# Designing a minibinder against Peptoniphilus biofilm growth-associated repressor

Target, the biofilm growth-associated repressor from Peptoniphilus (possibly one domain of it): MKTKNDNLENTAEVLKVMAHPIRLKIIKSLIDNGPSNVGSLQEKFHIPQPTVSSHLGKLRRAGVLISRRNGTEIYYKVENEFILKLASALFTK

Starting minibinder: SNKKEREEQILLSLAFIIMAEVFLEGLDKKEDKEIVAEAEKEAAVMTLREIRIEIFVLLMQIGDTTDKKEKRRLKKRLQHWIKVLRREAERLAQ

Predicted structure:
Amino acid sequence: MKTKNDNLENTAEVLKVMAHPIRLKIIKSLIDNGPSNVGSLQEKFHIPQPTVSSHLGKLRRAGVLISRRNGTEIYYKVENEFILKLASALFTK
Amino acid sequence: SNKKEREEQILLSLAFIIMAEVFLEGLDKKEDKEIVAEAEKEAAVMTLREIRIEIFVLLMQIGDTTDKKEKRRLKKRLQHWIKVLRREAERLAQ
Repeated sequence: MKTKNDNLENTAEVLKVMAHPIRLKIIKSLIDNGPSNVGSLQEKFHIPQPTVSSHLGKLRRAGVLISRRNGTEIYYKVENEFILKLASALFTK
Repeated sequence: SNKKEREEQILLSLAFIIMAEVFLEGLDKKEDKEIVAEAEKEAAVMTLREIRIEIFVLLMQIGDTTDKKEKRRLKKRLQHWIKVLRREAERLAQ
């Protein structure tokens, strides 16, 4: 009972965190182009690094993205199955 | 099975409505008759997936647009397309 309600509430919260134009662009880019660091996303979207970092942080805390360290760089990727399924229904060509 | 596919389309459509409605916060509910008429003509031949794609394109356009008048027009289009998606998903659920 509580587990179902927690899952529904978590899913709705994740969707609401995704609901921002910059965050949707980041998600689409990570799905289409693979894992990316802040610099490549900043360059791609022409958005200040602090702004990109803030959006990445919000997405990571909500479970939309994971981060991986590779030396001195951190890169982000989408691994969440629900998010990948949603994107497959929308973003694929 | 056909039932499983149908349930999946309904679930995806509802999730999309939740996301898209965030973009309409603060928008008045007054309908634009021309936008409604155009959208309904297009919707008559669209699947749930195609309707979701139309909505996604609108979300990106709203994010990219800086002109207030055009942004409002896009939000009015989005408002109606959300109604279309909800209606068609509910029809499929019957």

All structures and binding effects here come from computation, not from experiment.

## Step 1

What follows from changing phenylalanine 16 to isoleucine in the binder's first helix?

The design ranks higher and becomes the parent sequence. Phe16 lies against target Leu86 and Leu90, while Ile16 keeps only Leu90, and binder Met19 shifts from target Leu86 to Leu24. A smaller hydrophobic side chain may let the helices settle together more comfortably.

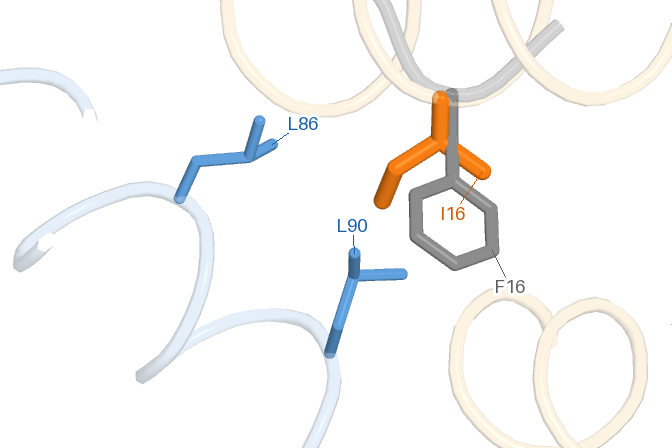
Phenylalanine 16 to isoleucine beside target Leu86 and Leu90, with the old side chain gray, the new one orange and target residues blue. Each close-up shows one of several predicted models, with close polar atoms joined by dashes; the text counts only contacts that most of the models share.

## Step 2

How does the binder fare with alanine 15 to tyrosine and isoleucine 16 to valine?

It ranks far lower, with no reliable placement on the target. In the parent sequence, Ala15 meets target Leu15 and Ile16 meets target Leu90. The rigid tyrosine ring may not fit, or valine may be too short. Neither is kept.

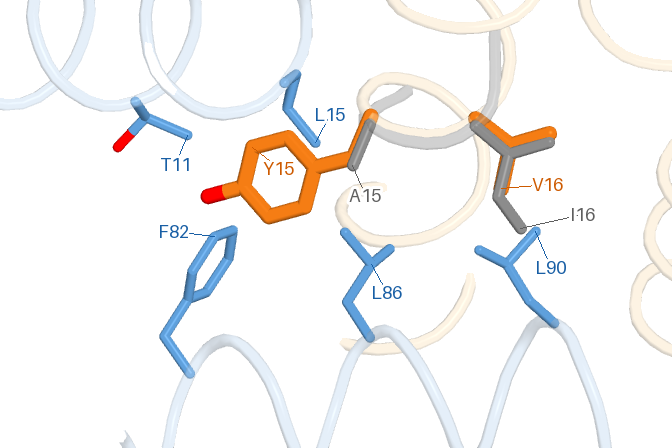
Alanine 15 to tyrosine and isoleucine 16 to valine, near target Leu15, Phe82, Leu86 and Leu90.

## Step 3

What comes of combining isoleucine 16 to threonine, methionine 19 to isoleucine and, in the third helix, arginine 49 to tryptophan?

The modelled interface deteriorates sharply, leaving the binder's position uncertain, and the parent sequence stays. Threonine brings a hydroxyl to a site facing target Leu90, isoleucine may lack methionine's reach to target Leu15 and Leu24, and tryptophan replaces an arginine hydrogen-bonded to target Thr92 and Lys93. Any of these could be responsible.

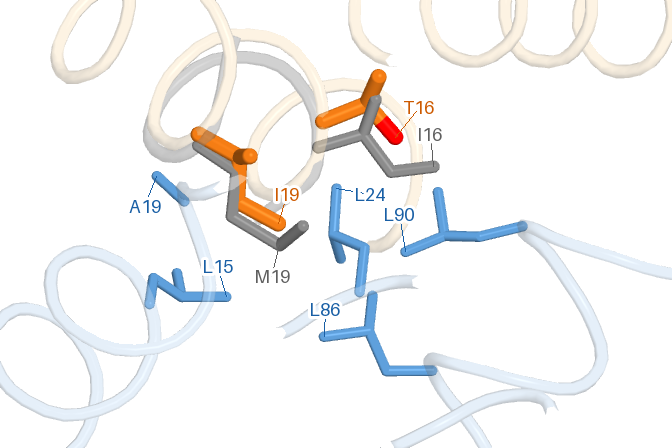
Methionine 19 to isoleucine and isoleucine 16 to threonine, near target Leu15, Leu24, Leu86 and Leu90.

## Step 4

What does arginine 49 to asparagine do alone?

The rank is about the same, and arginine stays. Asn49 only grazes target Ala89 and Thr92, giving up the hydrogen bonds to Thr92 and Lys93. Those bonds at the end of the target chain therefore seem to contribute little.

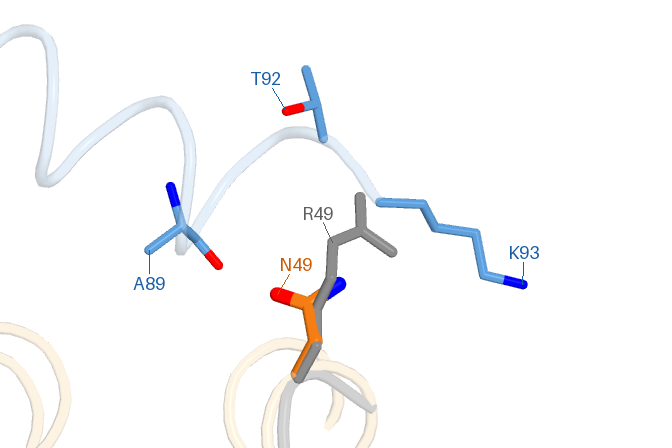
Arginine 49 to asparagine beside target Ala89, Thr92 and Lys93.

## Step 5

How does phenylalanine 23 to isoleucine, in the first helix, affect the complex?

It is predicted to destabilize the complex greatly and is dropped. The Phe23 ring covers target Ala19, His20 and Pro21, where a loop enters a helix, and the variant has no dependable bound arrangement. Hydrophobicity alone seems insufficient without the ring's breadth.

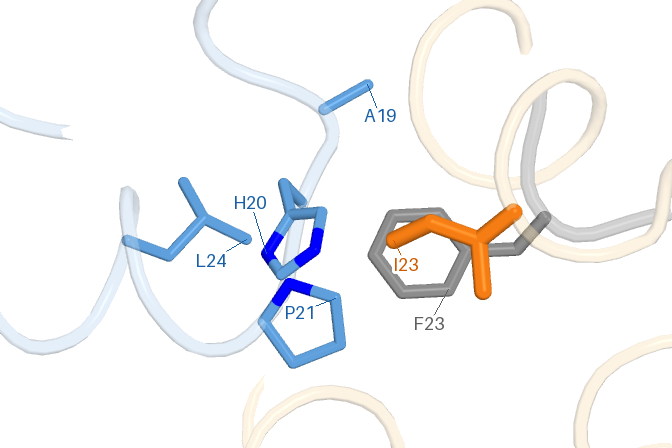
Phenylalanine 23 to isoleucine beside target Ala19, His20, Pro21 and Leu24.

## Step 6

Where does isoleucine 18 to lysine, also in the first helix, place the design?

It ranks far lower, so isoleucine remains. Ile18 rests on target Leu15, whereas the variant cannot be placed with confidence. Lysine probably puts a charge against that nonpolar surface, close to the target's own positive Lys16.

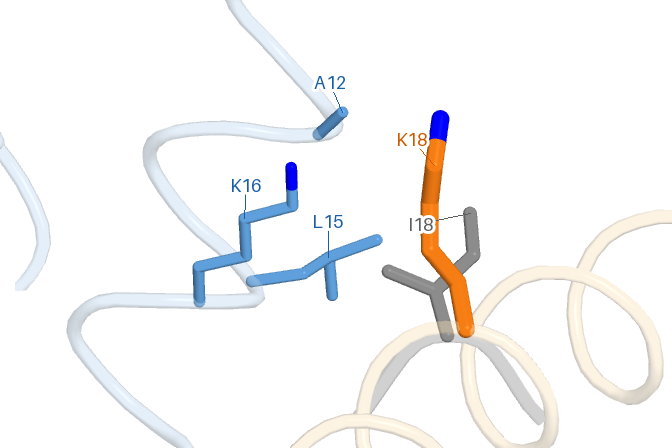
Isoleucine 18 to lysine, overlaid on the parent's pose, near target Ala12, Leu15 and Lys16.

## Step 7

What happens with valine 22 to isoleucine plus arginine 52 to tryptophan?

The modelled interface deteriorates severely, with no convincing binding geometry, and both are discarded. Binder Val22 fits against target Lys16 and Ala19, while Arg52 in the third helix skims target Ala89 and Leu90. Added bulk at either site might hold the proteins apart.

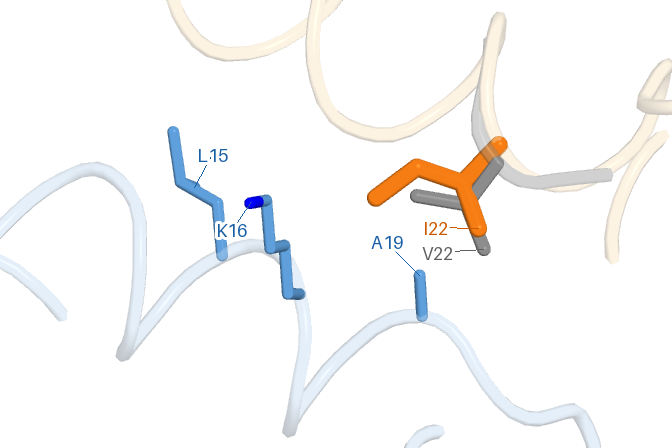
Valine 22 to isoleucine near target Leu15, Lys16 and Ala19.

## Step 8

What is the effect of isoleucine 18 to glutamate with arginine 49 to glutamate?

The pair ranks far lower and is not kept. No trustworthy complex emerges to show what becomes of their contacts with target Leu15, Thr92 and Lys93. Steps 4 and 6 make charge at binder position 18 the likelier cause, though this step cannot separate the two.

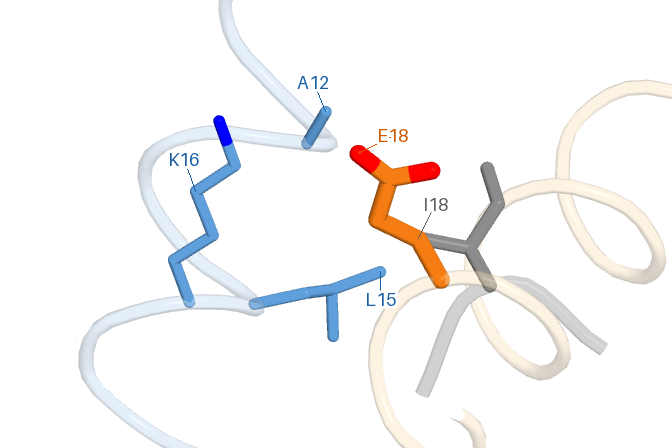
Isoleucine 18 to glutamate near target Ala12, Leu15 and Lys16.

## Step 9

How do arginine 49 to tyrosine and phenylalanine 56 to methionine, both in the third helix, perform?

The design ranks lower, and the parent sequence stands. Tyr49 touches target Lys93 without arginine's hydrogen bonds. Met56 still reaches target Leu90 and Phe91 but may fill that space less well than a ring. Binder Leu12 also loses target Lys85.

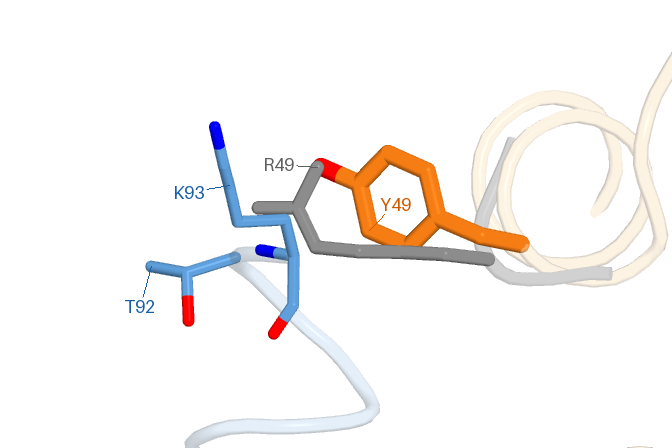
Arginine 49 to tyrosine beside target Thr92 and Lys93.

## Step 10

What results from phenylalanine 56 to tryptophan with histidine 80 to arginine?

The modelled interface improves greatly, and both enter the parent sequence. Trp56 keeps target Leu90 and Phe91 and adds Leu24 and Lys28, bridging two target helices. Binder Leu11, Met19 and Arg52 gain contacts with target Phe82, Leu86 and Ala89, respectively.

Position 80, in the binder's fourth helix, has no lasting target contact before or after. The larger ring is thus the probable cause, although it is not tested alone.

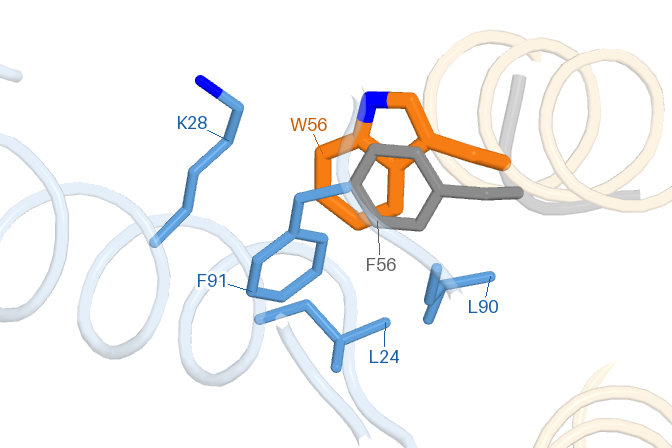
Phenylalanine 56 to tryptophan among target Leu24, Lys28, Leu90 and Phe91.

## Step 11

What does isoleucine 53 to histidine do in the third helix?

It is predicted to stabilize the complex and is carried forward. The side chain moves its contact from target Thr92 to Lys93. A polar ring may suit this polar chain end better than a hydrocarbon does.

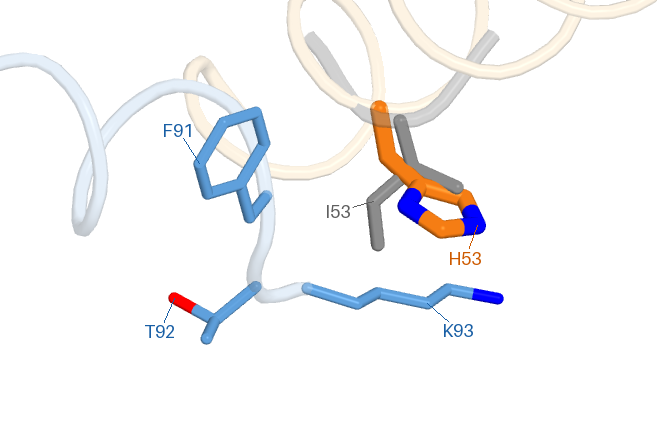
Isoleucine 53 to histidine beside target Phe91, Thr92 and Lys93.

## Step 12

Further along that helix, how does leucine 59 to methionine fare?

It ranks far lower and is dropped. Leu59 only brushes target Leu24, while Met59 presses on target Leu24 and Leu90, and binder His53 gains a hydrogen bond to the target backbone. However, binder Leu11 and Ala15 lose target Phe82 and Leu86, respectively. Closer packing here may come at the first helix's expense.

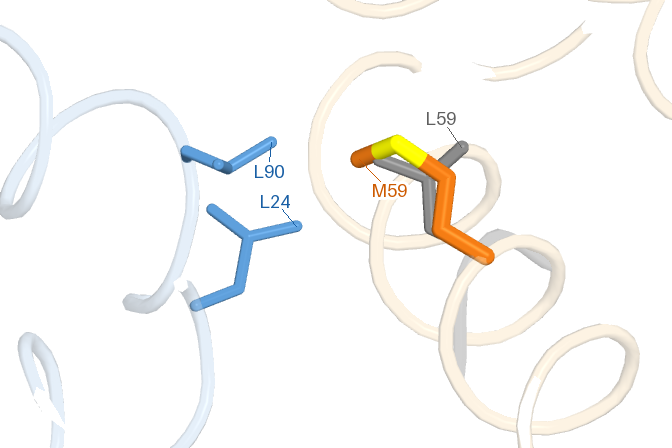
Leucine 59 to methionine beside target Leu24 and Leu90.

## Step 13

What follows from glutamate 8 to glutamine, arginine 52 to tyrosine and glycine 63 to tyrosine?

Together they are predicted to destabilize the complex strongly, with no well-defined pose, and none is kept. Glutamine cannot form binder Glu8's salt bridge to target Lys85. The tyrosines may crowd target Ala89, which Arg52 contacts, and target Pro21, which Gly63 just reaches. Their individual shares are unknown.

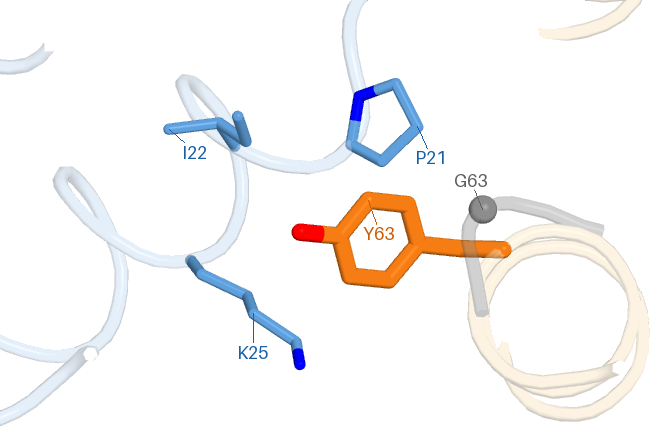
Glycine 63 to tyrosine near target Pro21, Ile22 and Lys25.

## Step 14

Back in the first helix, what does alanine 15 to methionine do?

The rank hardly moves, so alanine stays. Met15 keeps target Leu15 and trades Leu86 for Thr11 and Phe82, while binder Leu11 and Met19 give up some contacts. The site evidently admits a longer, flexible side chain, but gains and losses seem to cancel.

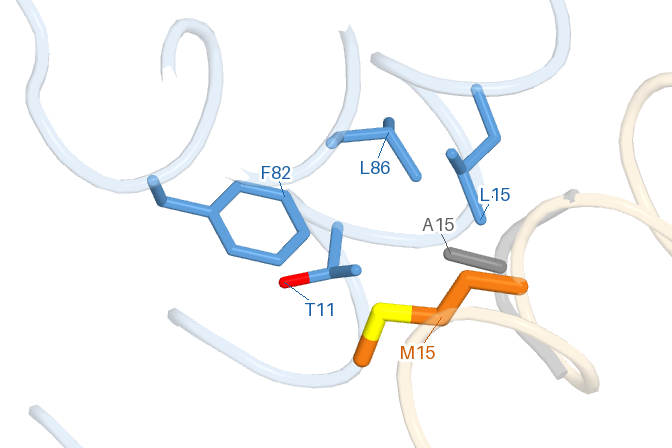
Alanine 15 to methionine among target Thr11, Leu15, Phe82 and Leu86.

## Step 15

How does the interface respond to valine 22 to alanine?

The modelled interface deteriorates greatly, and valine is retained. Ala22 holds target Lys16 but loses Ala19, and binder Leu11, Leu12 and Ala15 lose contacts on target Phe82 or Leu86. Valine's methyl groups may help seat the whole first helix.

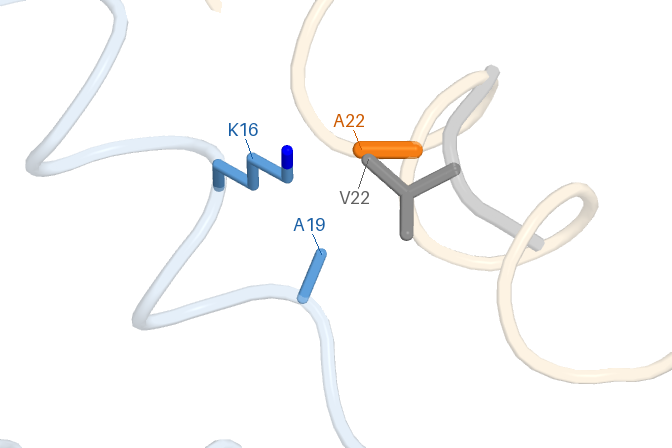
Valine 22 to alanine beside target Lys16 and Ala19.

## Step 16

What comes of lysine 33 to glutamate in the second helix?

It ranks about level with the parent sequence and is not adopted. Neither side chain makes a persistent target contact, which probably explains why reversing the charge matters so little.

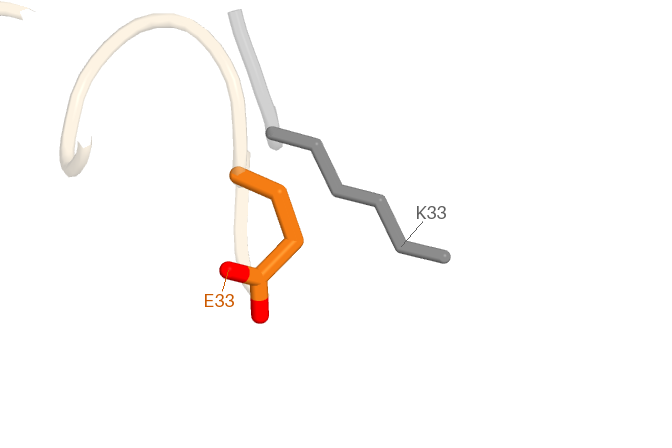
Lysine 33 to glutamate, with no target residue near enough to draw.

## Step 17

What is the effect of leucine 11 to histidine in the first helix?

The rank is essentially unchanged, and leucine stays. Leu11 lies against target Phe82, which His11 scarcely reaches, and binder Ala15 loses target Leu86. These contacts appear dispensable, so their loss alone is unlikely to explain steps 12 and 15.

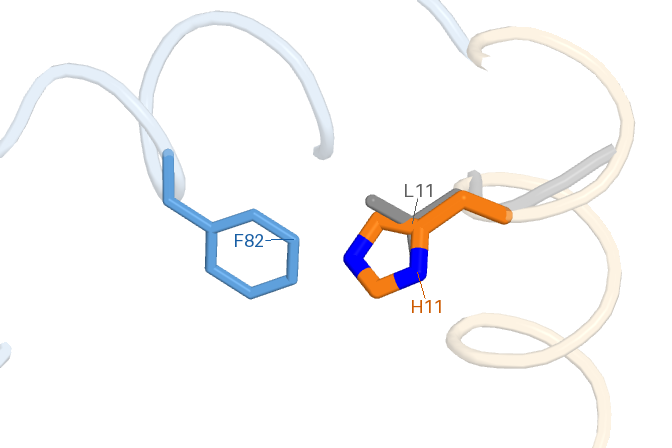
Leucine 11 to histidine beside target Phe82.

## Step 18

How does the binder fare with leucine 24 to valine, arginine 49 to glutamine and arginine 80 to histidine?

It ranks higher, and all three replacements are kept. Where Arg49 leans on target Lys93, Gln49 hydrogen-bonds to the backbone of target Ala89 and Thr92. Binder His53 also gains a hydrogen bond to the backbone of target Phe91. Binder positions 24 and 80 stay clear of steady target contact, so glutamine is the likeliest contributor, though it is not isolated.

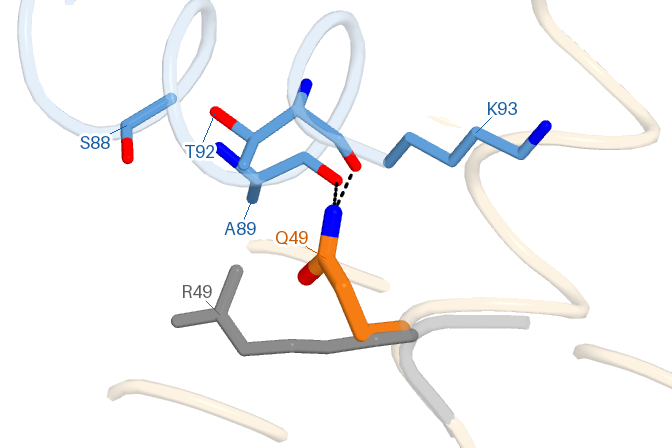
Arginine 49 to glutamine beside target Ser88, Ala89, Thr92 and Lys93.

## What the target wants from a binder

The best design overall, from step 18, ranks far higher than the start: SNKKEREEQILLSLAIIIMAEVFVEGLDKKEDKEIVAEAEKEAAVMTLQEIRHEIWVLLMQIGDTTDKKEKRRLKKRLQHWIKVLRREAERLAQ

It carries phenylalanine 16 to isoleucine, leucine 24 to valine, arginine 49 to glutamine, isoleucine 53 to histidine and phenylalanine 56 to tryptophan.

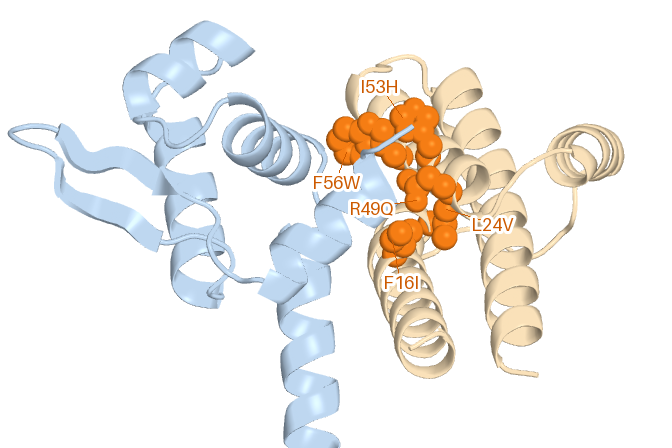
The final complex, with the target pale blue, the binder pale orange and side chains that differ from the start as orange spheres.

The predictions favor a closely fitted hydrophobic face on the binder's first helix: Ile16 against target Leu86 and Leu90, Ile18 and Met19 against target Leu15, Val22 against target Lys16 and Ala19, and aromatic Phe23 over target Ala19 to Pro21.

On the third helix, they favor a large ring, Trp56, spanning target Leu24, Lys28, Leu90 and Phe91, with polar Gln49 and His53 bonding to the backbone near the target's end. Binder Glu8 and Asp64 form flanking salt bridges to target Lys85 and Lys25, though neither is tested alone.

Binder positions 11, 15, 33 and 49 tolerate some variation. The predictions argue against a charge at 18, shrinking Val22, losing the ring at 23 and methionine at 59. Less certainly, because other replacements accompany them, they also disfavor bulky rings at 15, 52 and 63.